The target is a DUF3870 domain-containing protein from a Bacillota bacterium.

Target sequence: MPVGGRRVKTYYIVGDAQVASNNPIQQQYGAFFVGLEVNVHGHIIEASCNAILPLTRDFVRRLLVGRNINDIEEICADVDRYYHGSSQRTIIVALKDAHKKYSSKIASQREN

Starting nanobody, numbered sequentially rather than by an antibody scheme: EVQLVESGGGLVQAGGSLRLSCVASGITISNDILAWYRQPPGNERDWVATIKIFGTFYADSVKGRFTVSRDNAKNTLYLQMNSLEPEDTATYYCWDDDRKIWGQGTLVTVSS

Modelled complex:
């Protein structure tokens, strides 16, 4: 394989969703995380989450990889349409949080 | 032995077309998330296109000019590249996201 220049330039973002906001223990037990590897344009290169079942983690990954986080409403519509688990709303919240972090931390960066 | 082997690269004049192939052996790639990346000389590898069972996704720089597809009977991923420009010059790699394997690459040179 060729050497040098092989890395895809990406940034890692974690979107969070918390269940009920008044107790530190709930952050430890109820937090849902979606991790996204994105390029500067918001294309999702890799995705993972902390769901317990490997099948659930893989389904969420398959739903997200290849999409652009800027299309957040379309992504969330597909979660609503295809993901019928109890964490559906939590996944949507986490994805919207990831979009917010991408927009504020990566999309807004400029170099002259 | 599991491998992805790209072919179809070469020298083409600007405005021309090429079709790249990525043949998988030792694995079945039907239903996998598959992608094309490219590495311009002296630069990092960039995402080009992704194909999933449900749809296809493209980098803005290639939308309308490139088409990703697969032929499950031939265990092959394709990239049809039309209206080629010198900035499309790169080594093109296929990627199987489910198995985390890269092909060895095929060189595309677009001359004016």

All structures and binding effects described here are computer predictions, not measurements.

## Positions 58, 95 and 97

What happens if the nanobody takes Y58H, W95H and D97E together? The combination is predicted to be harmless but no improvement, so the starting design remains the parent sequence. Positions 58 in CDR2 and 95 in CDR3 make no lasting contact with the target before or after. In CDR3, Asp97 forms a salt bridge with target Arg61 but lies near the like charge of target Glu46. Glu97 trades both for a backbone hydrogen bond to Arg61, so the changes may roughly cancel. The binder's Phe54 also loses its packing against target Tyr82.

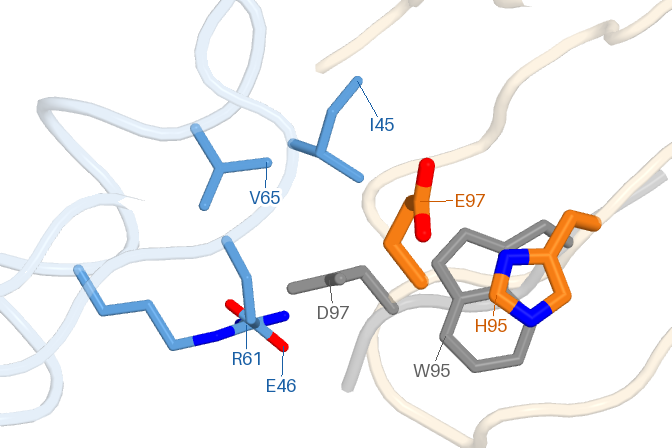
D97E and W95H are shown with target Ile45, Glu46, Arg61 and Val65, with old side chains in gray, new ones in orange and target residues in blue. Throughout, dashed lines are the polar contacts of just the one model drawn; the description keeps to bonds found in a majority of the models.

## Leucine at 52

How does K52L, in CDR2, fare? It is predicted to be very harmful. The parent's Lys52 hydrogen-bonds to the target backbone at Arg62, Leu63 and Val65, whereas the mutant cannot be placed reliably on the target. Leucine's bulky, forked end may fit poorly against this polar stretch of backbone, so the result need not mean that the bonds themselves are essential.

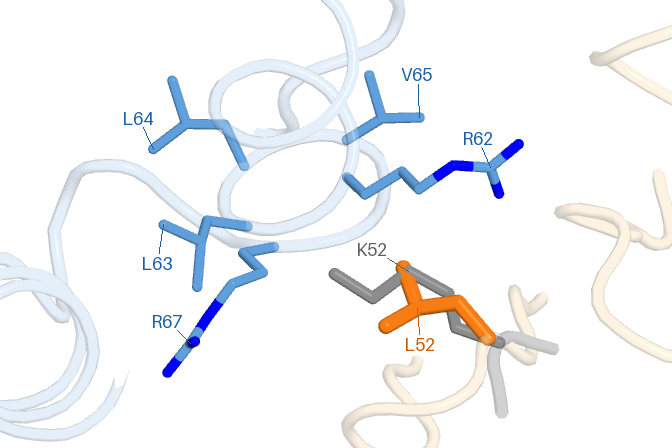
K52L is shown beside target Arg62, Leu63, Val65 and Arg67.

## Tyrosine at 31

Does an aromatic ring in CDR1, through N31Y, make a difference? The prediction is neutral. Asn31 makes a backbone hydrogen bond to target Arg62, while Tyr31 only grazes that residue, and the binder's Phe54 again leaves target Tyr82. Neither lost contact seems decisive in this design.

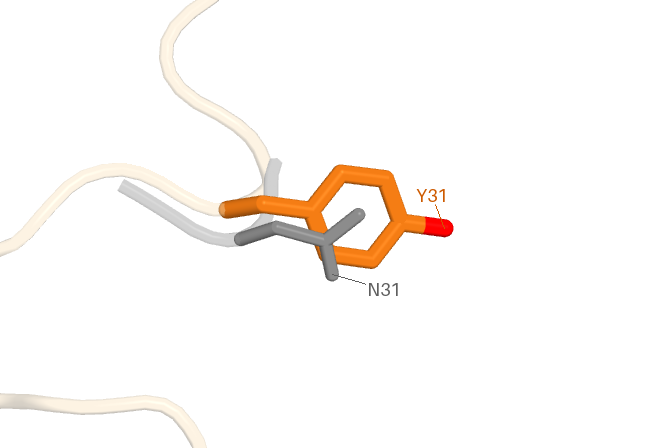
N31Y is shown with no target residue close enough to draw.

## Tryptophan at 32

What about D32W, one step along the loop? This substitution is predicted to be harmless, with no real gain. Trp32 packs against target Arg62, which Asp32 hardly reaches, and the binder's Arg45 gains a hydrogen bond to the backbone of target Gly4. Two losses may offset this: the bond from binder Asn31 to target Arg62, and the salt bridge from binder Asp98 to target Arg61.

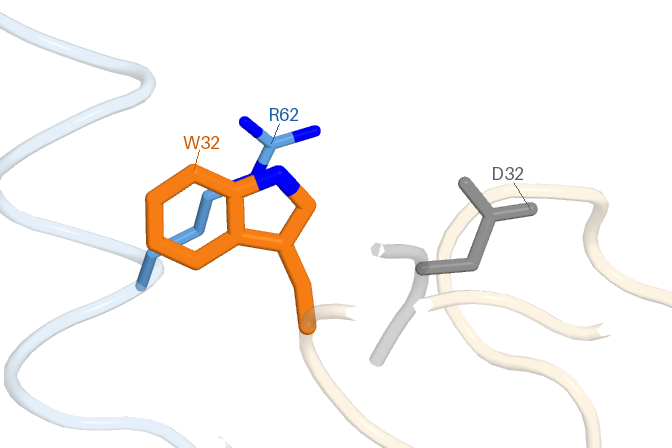
D32W is shown next to target Arg62.

## Leucine at 33

Does it matter if I33L swaps a CDR1 side chain for its isomer? It does, and the effect is predicted to be harmful. Ile33 rests against target Arg62 and Val65, but with Leu33 no dependable bound arrangement emerges. Both residues are hydrophobic and equal in size, which points to shape: isoleucine branches at the beta carbon, next to the backbone, and leucine one carbon farther out.

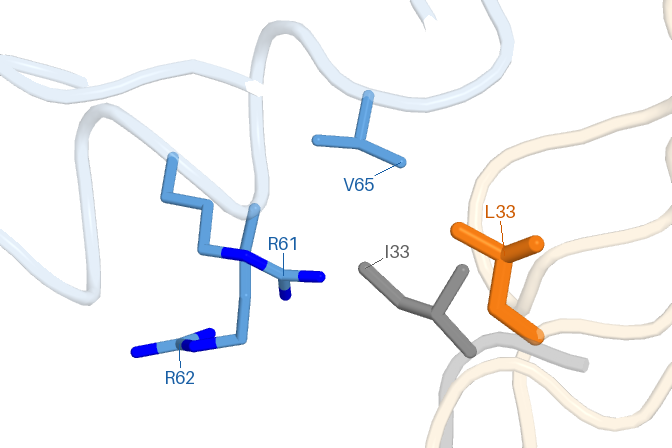
I33L is shown with target Arg61, Arg62 and Val65.

## Threonine at 33

What, then, should we expect from I33T? Predicted binding is about unchanged, and the parent sequence stays. Thr33 only brushes target Val65, but it keeps the beta branch, which may be why it is tolerated.

The surrounding contacts reshuffle. The binder gains hydrogen bonds from Tyr37 to target His43 and from Thr50 to the backbone of target Gly66, and its Lys52 packs against target Arg67. Meanwhile its Asn31, Lys52 and Asp98 lose their links to target Arg62, Leu63 and Arg61, respectively.

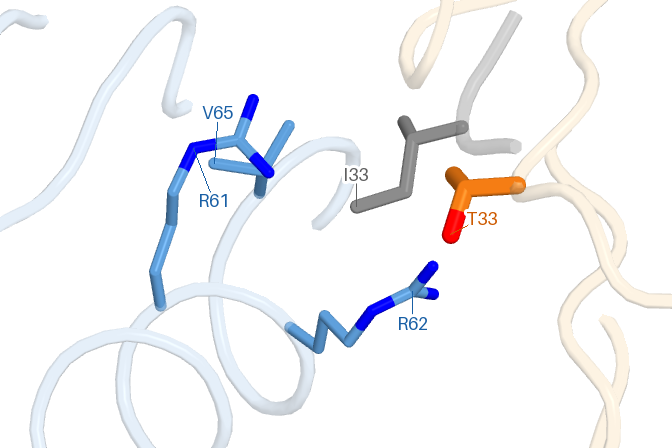
I33T is shown with target Arg61, Arg62 and Val65.

## Tyrosine at 54

What does one added hydroxyl do in the CDR2 mutant F54Y? It is predicted to be neither helpful nor harmful. Phe54 leans on target Tyr82, whereas Tyr54 has no persistent partner, suggesting that this lone ring contact contributes little in the starting design.

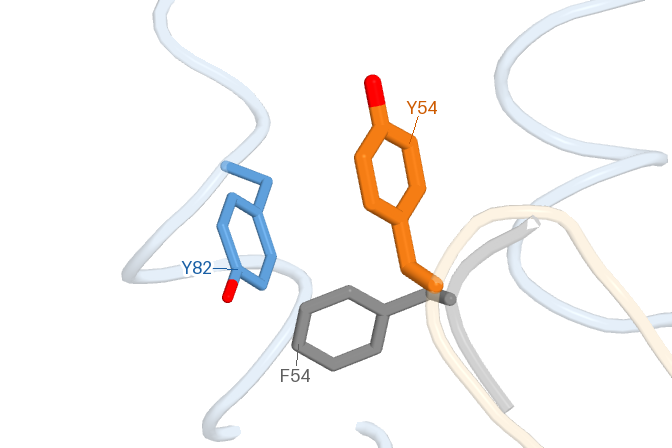
F54Y is shown near target Tyr82.

## Threonine at 52

How does the interface respond to K52T? This substitution is predicted to be very helpful, and the mutant becomes the parent sequence. Lysine's three hydrogen bonds to the target backbone disappear, and Thr52 makes only glancing contact with target Arg62 and Val65. In the binder's framework, Arg45 gains a hydrogen bond to the backbone of target Gly4, and Trp47 gains one to target His43.

Leucine and threonine both remove lysine's charge, with opposite results. A plausible reading is that a small, polar side chain here lets the neighboring surfaces settle together, while a bulkier one gets in the way.

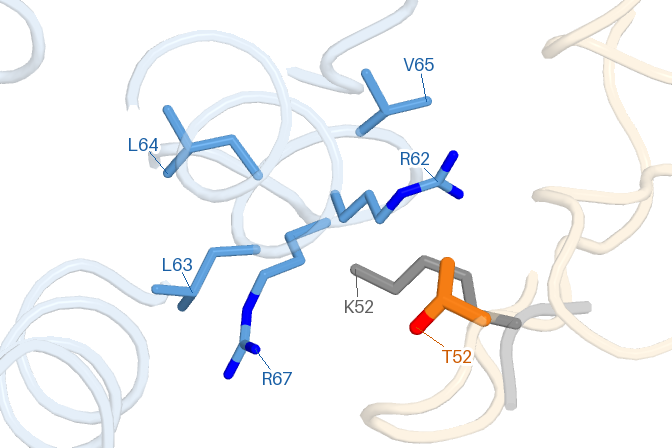
K52T is shown beside target Arg62, Leu63, Val65 and Arg67.

## Valine at 57

Can a small hydrophobic residue stand in for a CDR2 ring, as in F57V? The exchange is predicted to be very harmful. Phe57 lies against target Gly66 and Arg67, and the valine mutant finds no convincing position on the target. Glycine leaves its backbone exposed and arginine offers a long side chain with a planar tip, so this surface probably favors a flat ring.

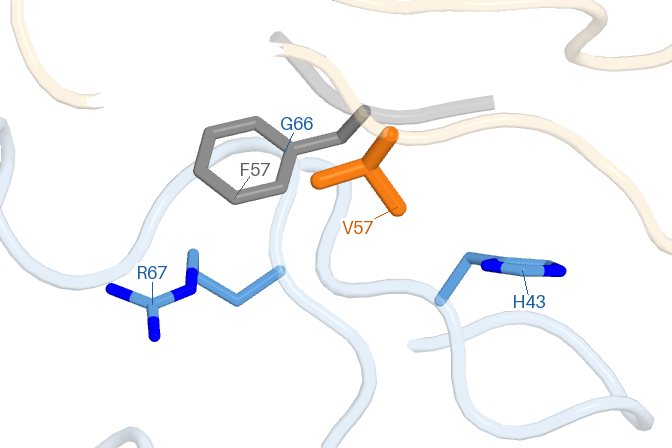
F57V is shown with target His43, Gly66 and Arg67.

## Leucine at 57

Does the longer reach of F57L change the answer? No, this mutant too is predicted to be very harmful. Its placement is too uncertain to show what replaces the packing on target Gly66 and Arg67. Hydrophobicity alone apparently cannot do the job of Phe57.

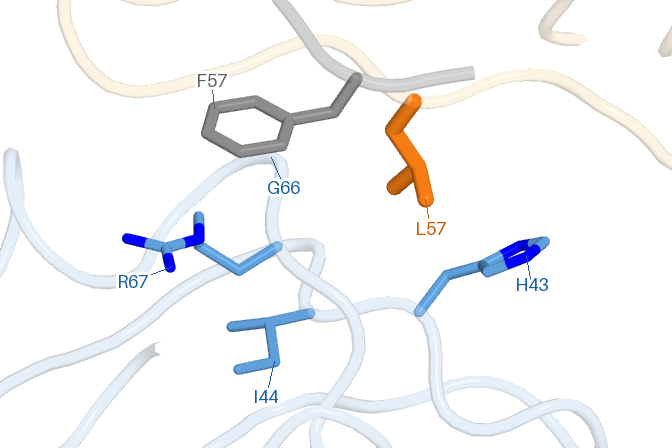
F57L is shown with target His43, Ile44, Gly66 and Arg67.

## Glutamine at 31

What follows when N31Q lengthens an amide side chain by one carbon? The change is predicted to be harmless, but it offers no advantage and is not kept. Gln31 makes the same backbone hydrogen bond to target Arg62 as Asn31, and a bond of that kind need not depend much on the side chain.

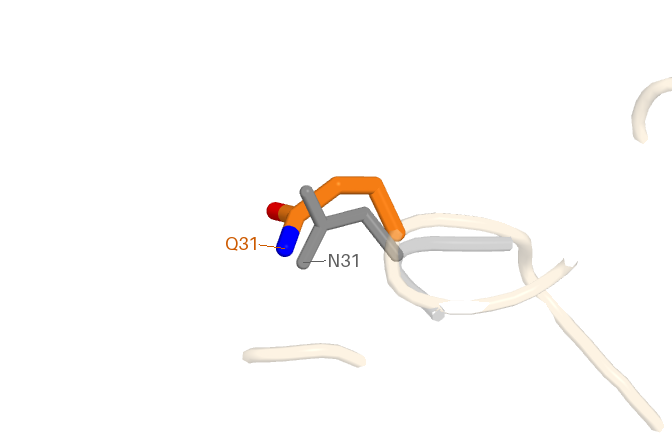
N31Q is shown without target residues, since none lies close enough.

## Positions 33, 54 and 97

How do I33D, F54Y and D97E behave together? The prediction is a very harmful effect, with no trustworthy model of the complex. In the current parent sequence, Ile33 packs against target Arg62 and Val65, Asp97 pairs with target Arg61, and Phe54 now nestles among target Phe59, Arg62, Leu63 and Tyr82.

Burying a charge at 33 could be costly, as could a hydroxyl in the more enclosed setting of 54. The earlier tolerance of F54Y and D97E comes from a different parent, so no single substitution can take the blame.

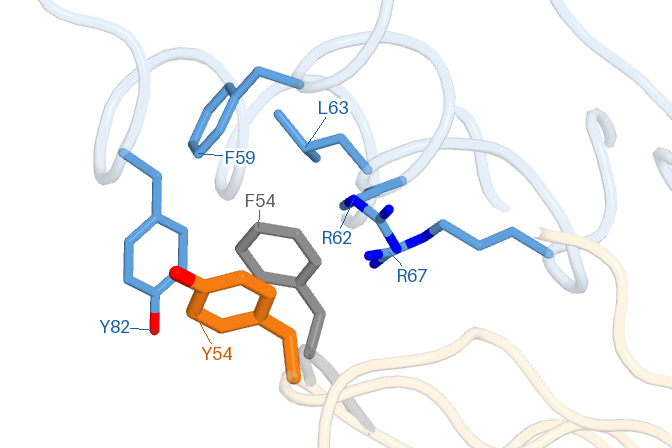
F54Y, with the mutant laid onto the parent's pose, is shown among target Phe59, Arg62, Leu63, Arg67 and Tyr82.

## Serine at 57

What if F57S supplies a small, polar side chain? It is predicted to be harmful, though less so than valine or leucine. The nanobody shifts, and Ser57 merely skims target Gly66, Arg67, Asn68 and Asp71. Binder Thr50 gains a hydrogen bond to the backbone of target Gly66, but binder Arg45 and Trp47 lose their hydrogen bonds, and Asp98 loses its salt bridge to target Arg61. The ring may therefore help hold the wider interface in register.

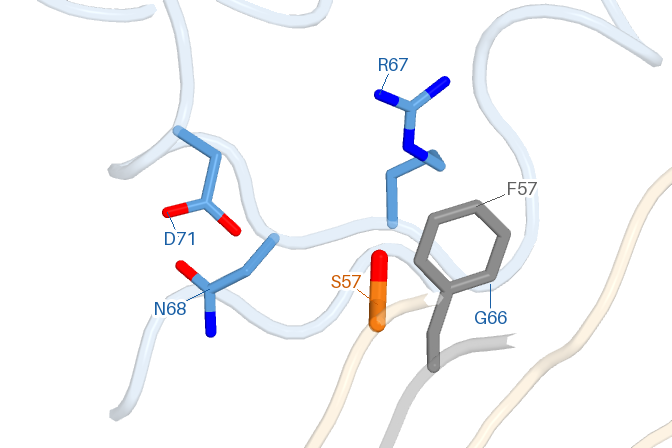
F57S is shown with target Gly66, Arg67, Asn68 and Asp71.

## Tyrosine at 50

Is there room in CDR2 for T50Y? There seems to be: it is predicted to be helpful and joins the parent sequence. Thr50 packs only against target Gly66, while Tyr50 covers Val65 as well, and the binder's Trp47 also comes to rest on Gly66. The broader packing appears to outweigh the loss of the hydrogen bonds from binder Arg45 and Trp47 to target Gly4 and His43.

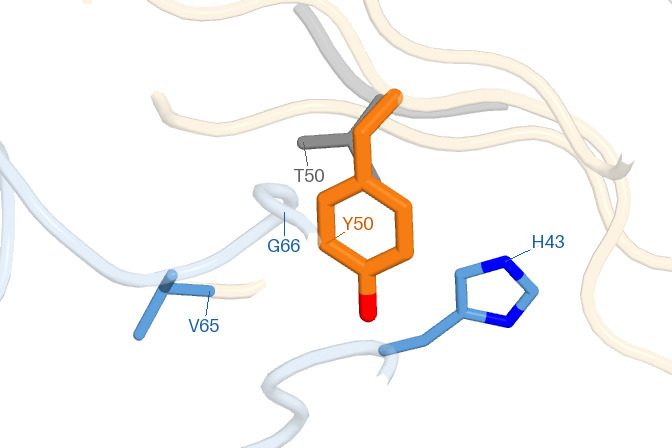
T50Y is shown with target His43, Val65 and Gly66.

## Positions 31, 50 and 97

Where do we land by combining N31R and D97F with the reversal Y50T? The set is predicted to be helpful, and all three substitutions are carried forward. Arg31 keeps the backbone hydrogen bond to target Arg62. Thr50 gives up target Val65 but packs against Gly66 and bonds to its backbone. Phe97 sheds aspartate's salt bridge to target Arg61 and its repulsion from Glu46, and instead packs against target Ile45, Val65 and Gly66, with a backbone hydrogen bond to Arg61.

Elsewhere, binder Tyr37 gains packing and a hydrogen bond with target His43, binder Trp47 and Phe57 leave target Gly66, and binder Lys100 nears the like charge of target Arg61. Covering a hydrophobic patch with Phe97 is an attractive explanation, but no mutant isolates it.

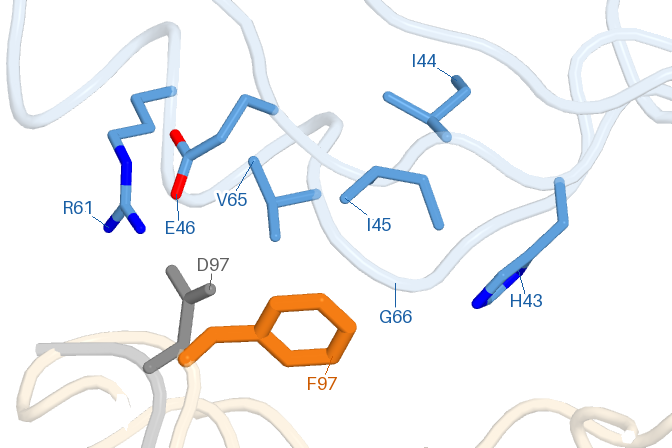
D97F is shown with target Ile45, Glu46, Arg61, Val65 and Gly66.

## Tyrosine at 57

What does F57Y do? It is predicted to be harmless but no better, so the parent sequence keeps Phe57. Tyr57 preserves the packing against target Arg67 and adds a hydrogen bond to it, without evident benefit. It is the only tolerated replacement tried here, which supports the idea that the ring is what matters.

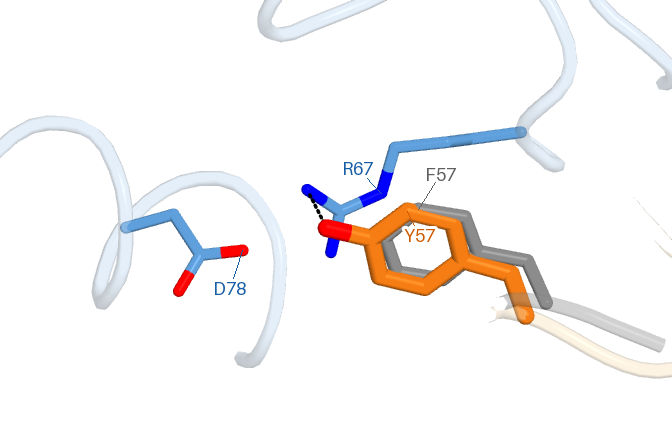
F57Y is shown with target Arg67 and Asp78.

## What the target wants

The best design carries N31R, K52T and D97F. It is predicted to bind far better than the starting nanobody, and its interface is modelled with confidence.

Final sequence: EVQLVESGGGLVQAGGSLRLSCVASGITISRDILAWYRQPPGNERDWVATITIFGTFYADSVKGRFTVSRDNAKNTLYLQMNSLEPEDTATYYCWDFDRKIWGQGTLVTVSS

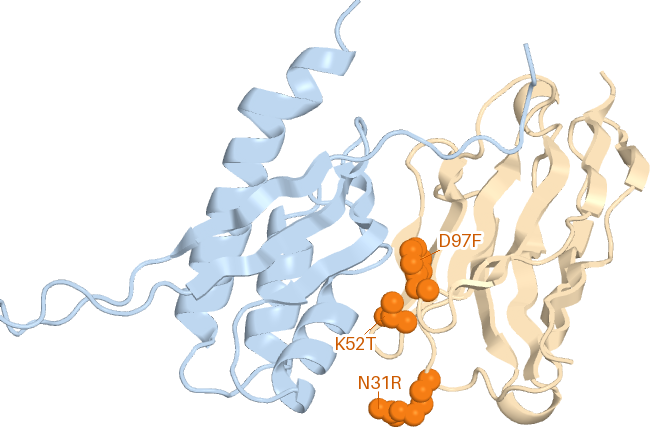
The final complex is shown with the target in pale blue, the binder in pale orange and the side chains from N31R, K52T and D97F as orange spheres.

The predictions favor aromatic side chains around the target's stretch from Arg61 to Arg67. The clearest case is binder position 57, where phenylalanine or tyrosine lies against target Arg67. Phe54 meets target Phe59, Arg62, Leu63 and Tyr82. A ring over target Val65 and Gly66 features in two improvements, as Tyr50 alone or as Phe97 alongside other substitutions. Among these rings, the predictions favor a small threonine at 52 and a beta-branched residue at 33.

Polar contacts complete the modelled interface: binder Tyr37 with target His43, Thr50 with the backbone of target Gly66, Asp98 with target Arg61 and Arg62, and Lys100 with target Glu46. Binder position 31 accepts varied side chains.

The predictions disfavor leucine at 33 or 52, the loss of the ring at 57, and the combination of I33D, F54Y and D97E. Overall, they appear to reward a side chain's fit more than the preservation of any one hydrogen bond or salt bridge.